Biochemist: The target is a Roadblock/LAMTOR2 domain-containing protein from Malassezia, possibly just one domain of it: MASAVPRPGEAPDEAVQILAHLTQHRQVRGCVTLTTDGRVLWSGGAAFVAGEGEATDALERVVQFVRDMLDVVTRHVDEVEADDELSLLRVRTKKYELLVTPSQKYVLVVMQEPGSG

The starting binder is a nanobody: QVQLQESGGGLVQPGGSLRLSCAASGFTISGYDMGWFRQAPGKEREFVAASYSRNGYTNYADSVKGRFTISTDNAKNTVYLQMNSLNSGDTAVYYCAARVPRLGLKLRPDNVDYWGQGTQVTVSS

Numbering each chain sequentially, where does the nanobody sit?

Structural biologist: Against a helical stretch of the target from Gln64 to Glu79, and the loops around Thr36, Glu85 and Gln104. CDR2 meets the helix, while CDR3 reaches both helix and loops. All structures and outcomes here are computed, and no affinity is measured. Each candidate is compared with the reference, the best design so far.

Biochemist: What happens with Asn55Ser in CDR2 and Gly104Gln in CDR3?

Structural biologist: The candidate ranks far worse. In the reference, the binder's Asn55 hydrogen-bonds to target Asp71, and its Gly104 backbone to target Thr74. The candidate cannot be placed reliably, so its contacts are unknown and neither substitution can yet be blamed.

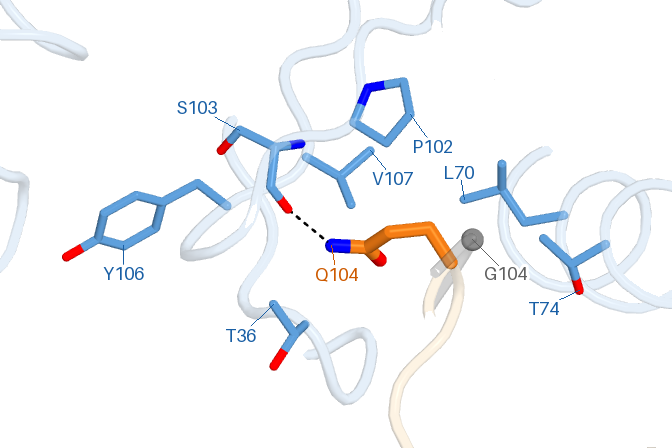
Gly104Gln near target Thr36, Leu70, Thr74 and Pro102, with the old side chain gray, the new one orange and target residues blue. These views use one predicted model apiece and draw its polar contacts as dashes; only those that persist from model to model count as bonds in the text.

Biochemist: And Leu103Arg with Asn111Phe, both in CDR3?

Structural biologist: Computed binding goes down sharply, leaving no dependable pose. The binder's Leu103 nestles among target Thr36, Asp37, Arg67 and Leu70, whereas its Asn111 only grazes target Gln104. A positive charge beside Arg67 is a plausible problem, though the pair is not separated.

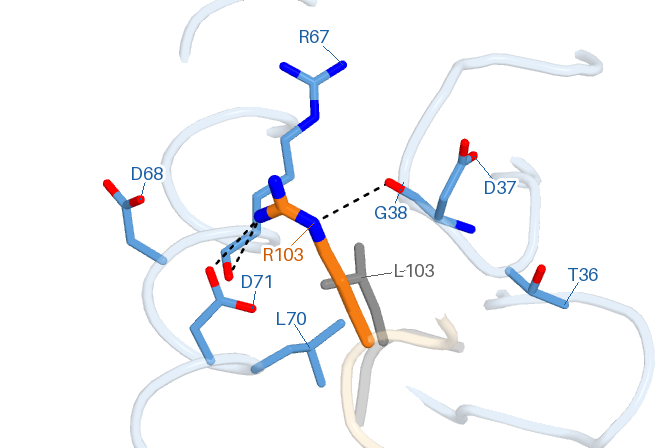
Leu103Arg among target Thr36, Asp37, Arg67 and Leu70.

Biochemist: What about Leu105Ile, also in CDR3?

Structural biologist: It ranks worse. The leucine rests against target Pro102, Ser103 and Gln104, and with isoleucine the placement becomes uncertain. Both are hydrophobic, so branching next to the backbone may be what fits poorly.

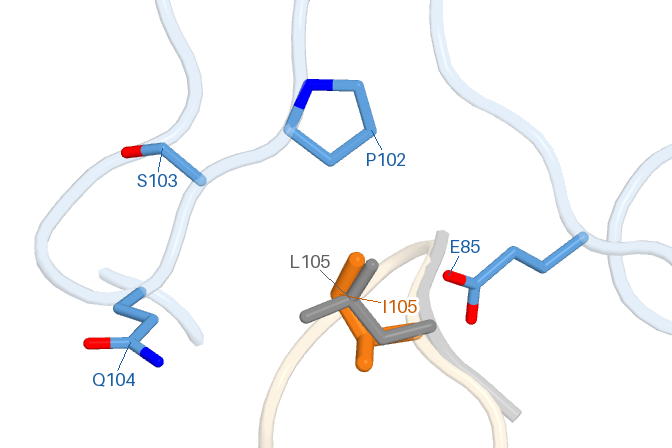
Leu105Ile beside target Glu85, Pro102, Ser103 and Gln104.

Biochemist: How do Gly104Leu and Arg108Lys fare?

Structural biologist: Predicted binding is greatly reduced, and no trustworthy complex emerges. Arg108, in CDR3, forms a salt bridge with target Glu85. Lysine keeps that charge, whereas leucine adds bulk where the binder's backbone meets target Thr74. I suspect the leucine, but both change together.

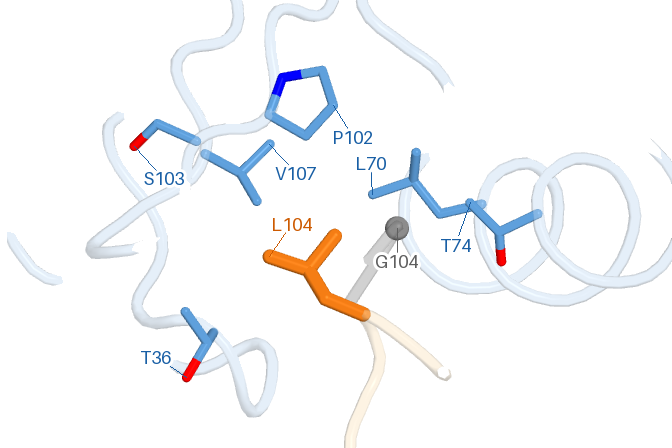
Gly104Leu near target Thr36, Leu70, Thr74 and Pro102.

Biochemist: In CDR2, what do Arg54Lys and Tyr57Leu do?

Structural biologist: This candidate is predicted to bind far worse. The binder's Arg54 forms salt bridges with target Asp68 and Asp71 while lying against the similarly charged Arg67. Its Tyr57 leans on target Asp71 and Arg75. Both replacements give up a flat contact surface, but without a reliable pose the cause stays open.

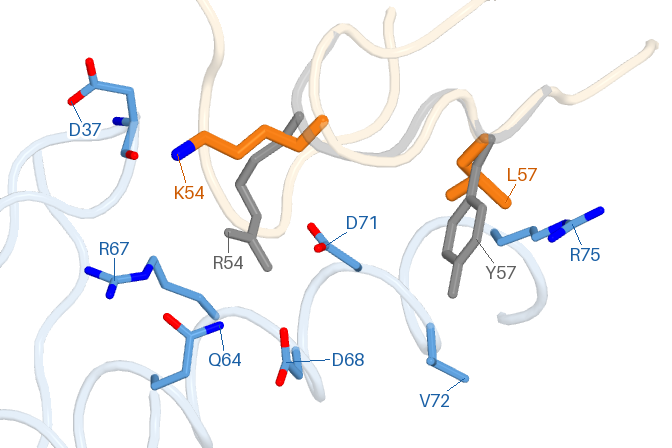
Arg54Lys and Tyr57Leu laid onto the earlier design's pose, near target Arg67, Asp68, Asp71 and Arg75.

Biochemist: And Asn55Ser by itself?

Structural biologist: It ranks better and becomes the reference. Serine still touches target Asp71, though the hydrogen bond is lost. The binder's Tyr57 leaves Asp71 and hydrogen-bonds to the backbone of target Arg75, and its Lys106 gains contact with target Thr74. The smaller residue may let its neighbours settle. This also points to Gly104Gln as the trouble in the earlier pairing.

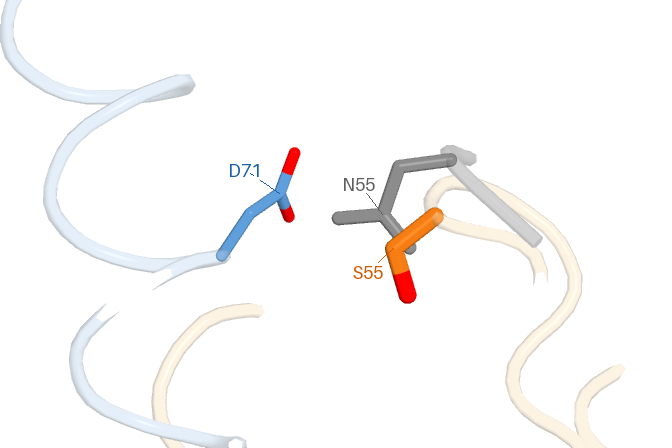
Asn55Ser beside target Asp71.

Biochemist: With Ser55 carried forward, what does Gly104Thr do?

Structural biologist: Computed binding falls steeply, and the pose is unresolved. Glycine brings the binder's backbone within hydrogen-bonding distance of target Thr74, and a branched side chain could obstruct that approach.

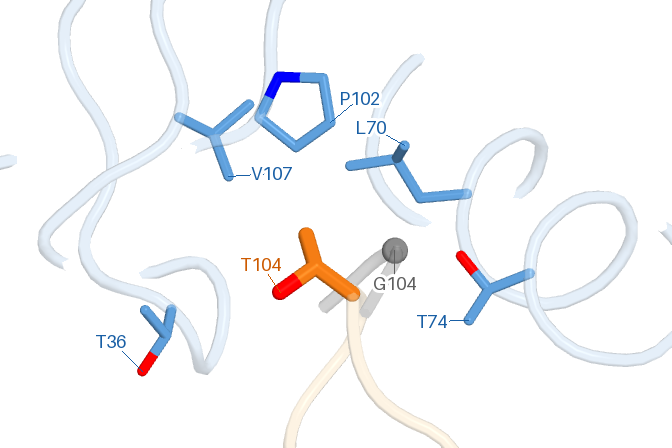
Gly104Thr near target Thr36, Leu70, Thr74 and Pro102.

Biochemist: What about Tyr52Asp in CDR2?

Structural biologist: Predicted binding is reduced. The tyrosine lies against target Thr74, while aspartate gives that up and puts a negative charge near target Asp71. The binder's Ser55, Leu103 and Lys106 also lose contacts with the helix. Repulsion and lost packing probably both contribute.

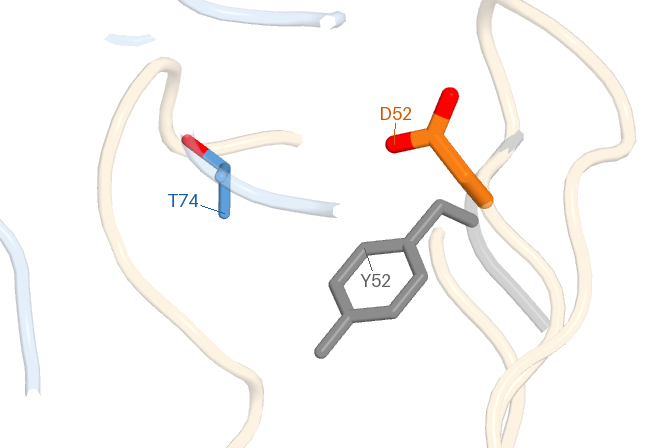
Tyr52Asp beside target Thr74.

Biochemist: And Gly104Asp?

Structural biologist: It ranks far worse, with no credible placement. Where glycine offers only its backbone to target Thr74, aspartate would probably add both crowding and a charge that is costly to bury.

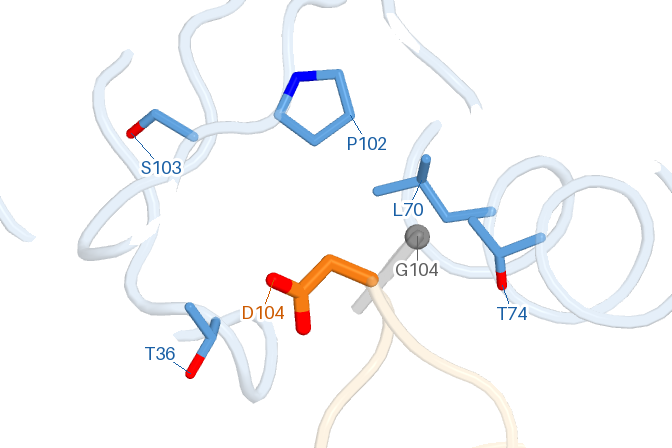
Gly104Asp near target Thr36, Leu70, Thr74 and Pro102.

Biochemist: How does Arg108Gln with Asn111Ser compare?

Structural biologist: Computed binding goes down. Neutral glutamine loses the salt bridge and only brushes target Glu85. Binder position 111 remains marginal to target Gln104 either way, so the lost charge pair is the likelier explanation.

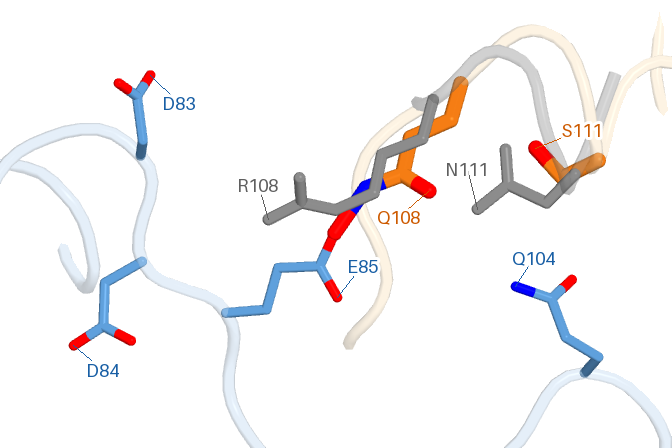
Arg108Gln and Asn111Ser near target Asp84, Glu85 and Gln104.

Biochemist: What of Leu103Phe together with Leu105Ser?

Structural biologist: The pair is predicted to bind worse. Phenylalanine reaches target Gly38 but loses Arg67 and the backbone hydrogen bond with Thr36. Serine hydrogen-bonds to target Glu85 while abandoning Pro102, Ser103 and Gln104. The binder's Gly104 gains a backbone bond with target Leu86, but its Arg54 loses the bridge to target Asp68. The loops seem to shift, with new contacts failing to repay the old.

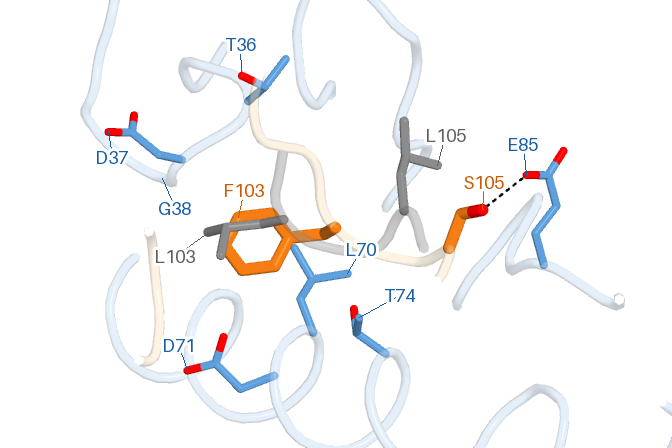
Leu103Phe and Leu105Ser near target Thr36, Gly38, Leu70 and Glu85.

Biochemist: And Gly104Ala?

Structural biologist: Predicted binding is greatly reduced, and again the pose is in doubt. Alanine adds just a methyl group. Since every replacement here fares badly, I infer either that there is no room near target Thr74 or that the loop needs a backbone shape glycine adopts most easily.

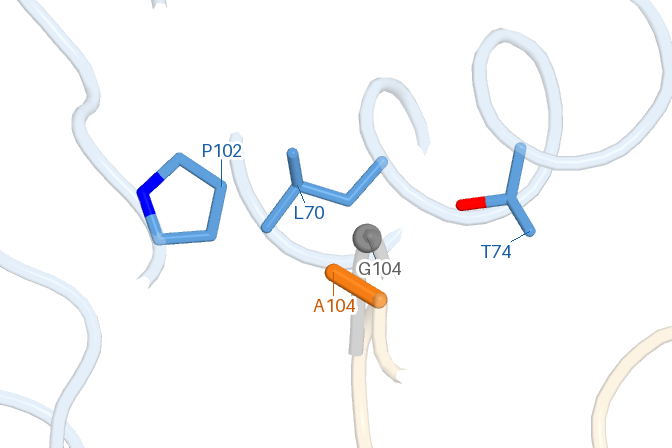
Gly104Ala near target Leu70, Thr74 and Pro102.

Biochemist: What does Arg54Tyr do?

Structural biologist: Computed binding goes up, making this the reference. Both salt bridges disappear, but so does the like charge beside target Arg67. Tyrosine lies across target Arg67, Asp68 and Asp71 and hydrogen-bonds to Gln64 and Asp68. The binder's Ser55 now hydrogen-bonds to target Asp71 and Arg75. A neutral, polar ring seems to suit this patch of mixed charge.

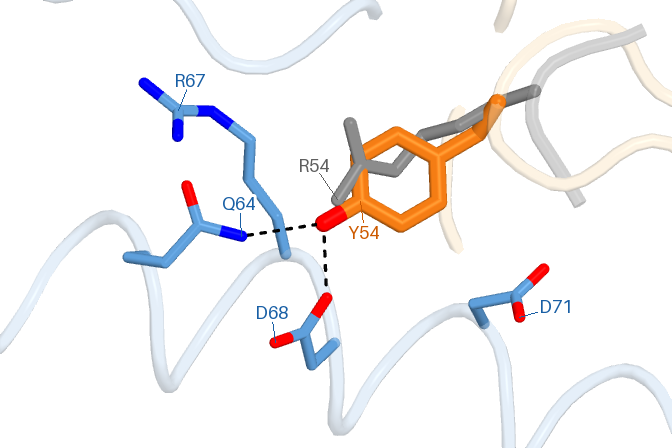
Arg54Tyr beside target Gln64, Arg67, Asp68 and Asp71.

Biochemist: With Tyr54 and Ser55 in place, how about Tyr57Phe and Leu105Asp?

Structural biologist: The candidate ranks far worse and has no settled pose. Phenylalanine lacks the hydroxyl that can bond to the backbone of target Arg75. Aspartate puts a charge where leucine covers target Pro102, not far from acidic Glu85. Either could hurt.

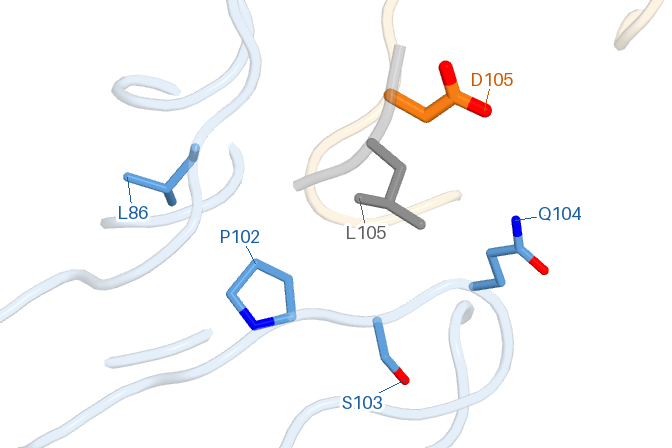
Leu105Asp near target Leu86, Pro102, Ser103 and Gln104.

Biochemist: And Leu103Phe alone?

Structural biologist: It is predicted to bind far worse. Phenylalanine keeps the backbone bond with target Thr36 and the contacts with Asp37, Arg67 and Leu70, and adds Gly38. The contacts don't explain the drop, though the ring may simply be an awkward fit.

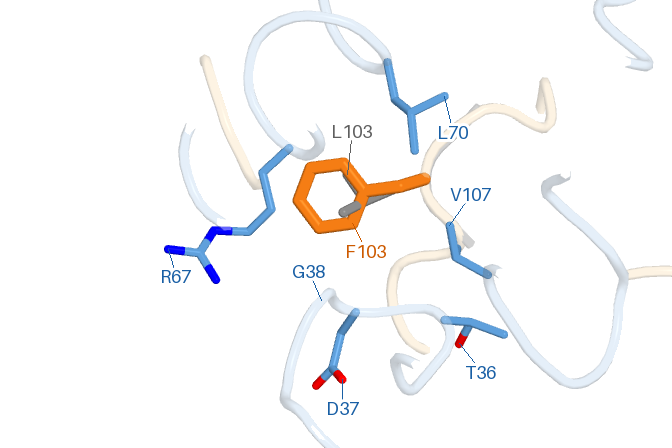
Leu103Phe among target Thr36, Asp37, Gly38, Arg67 and Leu70.

Biochemist: What about Tyr54Arg with Leu103Ile?

Structural biologist: Computed binding drops a long way. Arginine restores the salt bridges and the unfavourable closeness to target Arg67, and the binder's Ser55 loses its hydrogen bonds. Isoleucine keeps leucine's contacts and adds target Val107. Undoing the earlier gain probably accounts for part of the loss, and isoleucine's share is unknown.

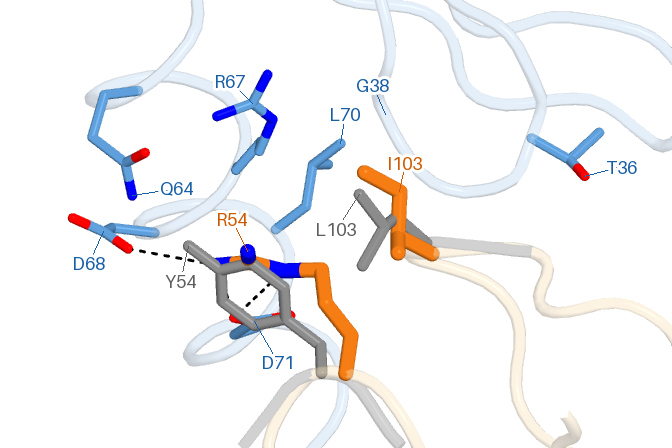
Leu103Ile and Tyr54Arg near target Thr36, Gln64, Arg67, Asp68, Leu70 and Asp71.

Biochemist: And Tyr57Gly with Arg102Lys?

Structural biologist: Predicted binding is improved, and both substitutions are kept. Glycine gives up nearly all contact with target Arg75, and the binder's Ser55 loses its bond there. However, the binder's Tyr52 now rests against target Thr74 and Arg75, and its Asn59 bonds to the Arg75 backbone. In CDR3, Lys102 keeps the contact with target Thr36 and the bond to the Gln104 backbone, but loses arginine's other Gln104 contacts. Removing the ring may let neighbours close in, though neither substitution can take the credit alone.

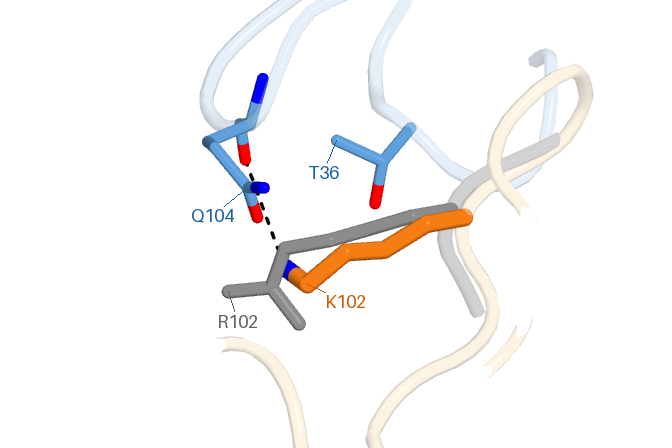
Arg102Lys beside target Thr36 and Gln104.

Biochemist: Which design is best overall?

Structural biologist: That one, carrying Arg54Tyr, Asn55Ser, Tyr57Gly and Arg102Lys. It ranks far better than the start, and its interface is predicted with confidence: QVQLQESGGGLVQPGGSLRLSCAASGFTISGYDMGWFRQAPGKEREFVAASYSYSGGTNYADSVKGRFTISTDNAKNTVYLQMNSLNSGDTAVYYCAARVPKLGLKLRPDNVDYWGQGTQVTVSS

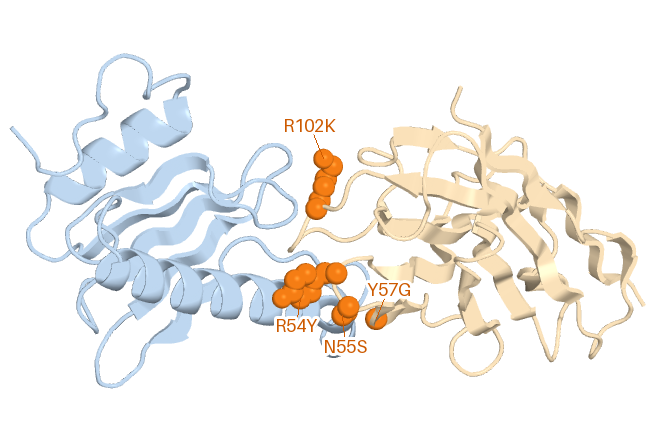
The final complex, with the target pale blue, the binder pale orange and side chains that differ from the start as orange spheres.

Biochemist: So what does this target want from a binder?

Structural biologist: In CDR3, the predictions favor leucine at 103 against target Arg67 and Leu70, glycine at 104 beside target Thr74, and leucine at 105 over target Pro102. Backbone hydrogen bonds to target Thr36 anchor that loop. Positive side chains meet the surrounding acids, with the binder's Lys106, Arg108 and framework Lys65 pairing with target Asp78, Glu85 and Glu79, respectively.

In CDR2, they favor tyrosines at 52 and 54 along the target helix and a small serine at 55 by target Asp71. Glycine at 57 is supported only together with lysine at 102.

They disfavor any side chain at binder position 104, reshaping either flanking leucine, and a negative charge at 52. Positive charge beside target Arg67 and loss of the charge at binder position 108 are probably best avoided too.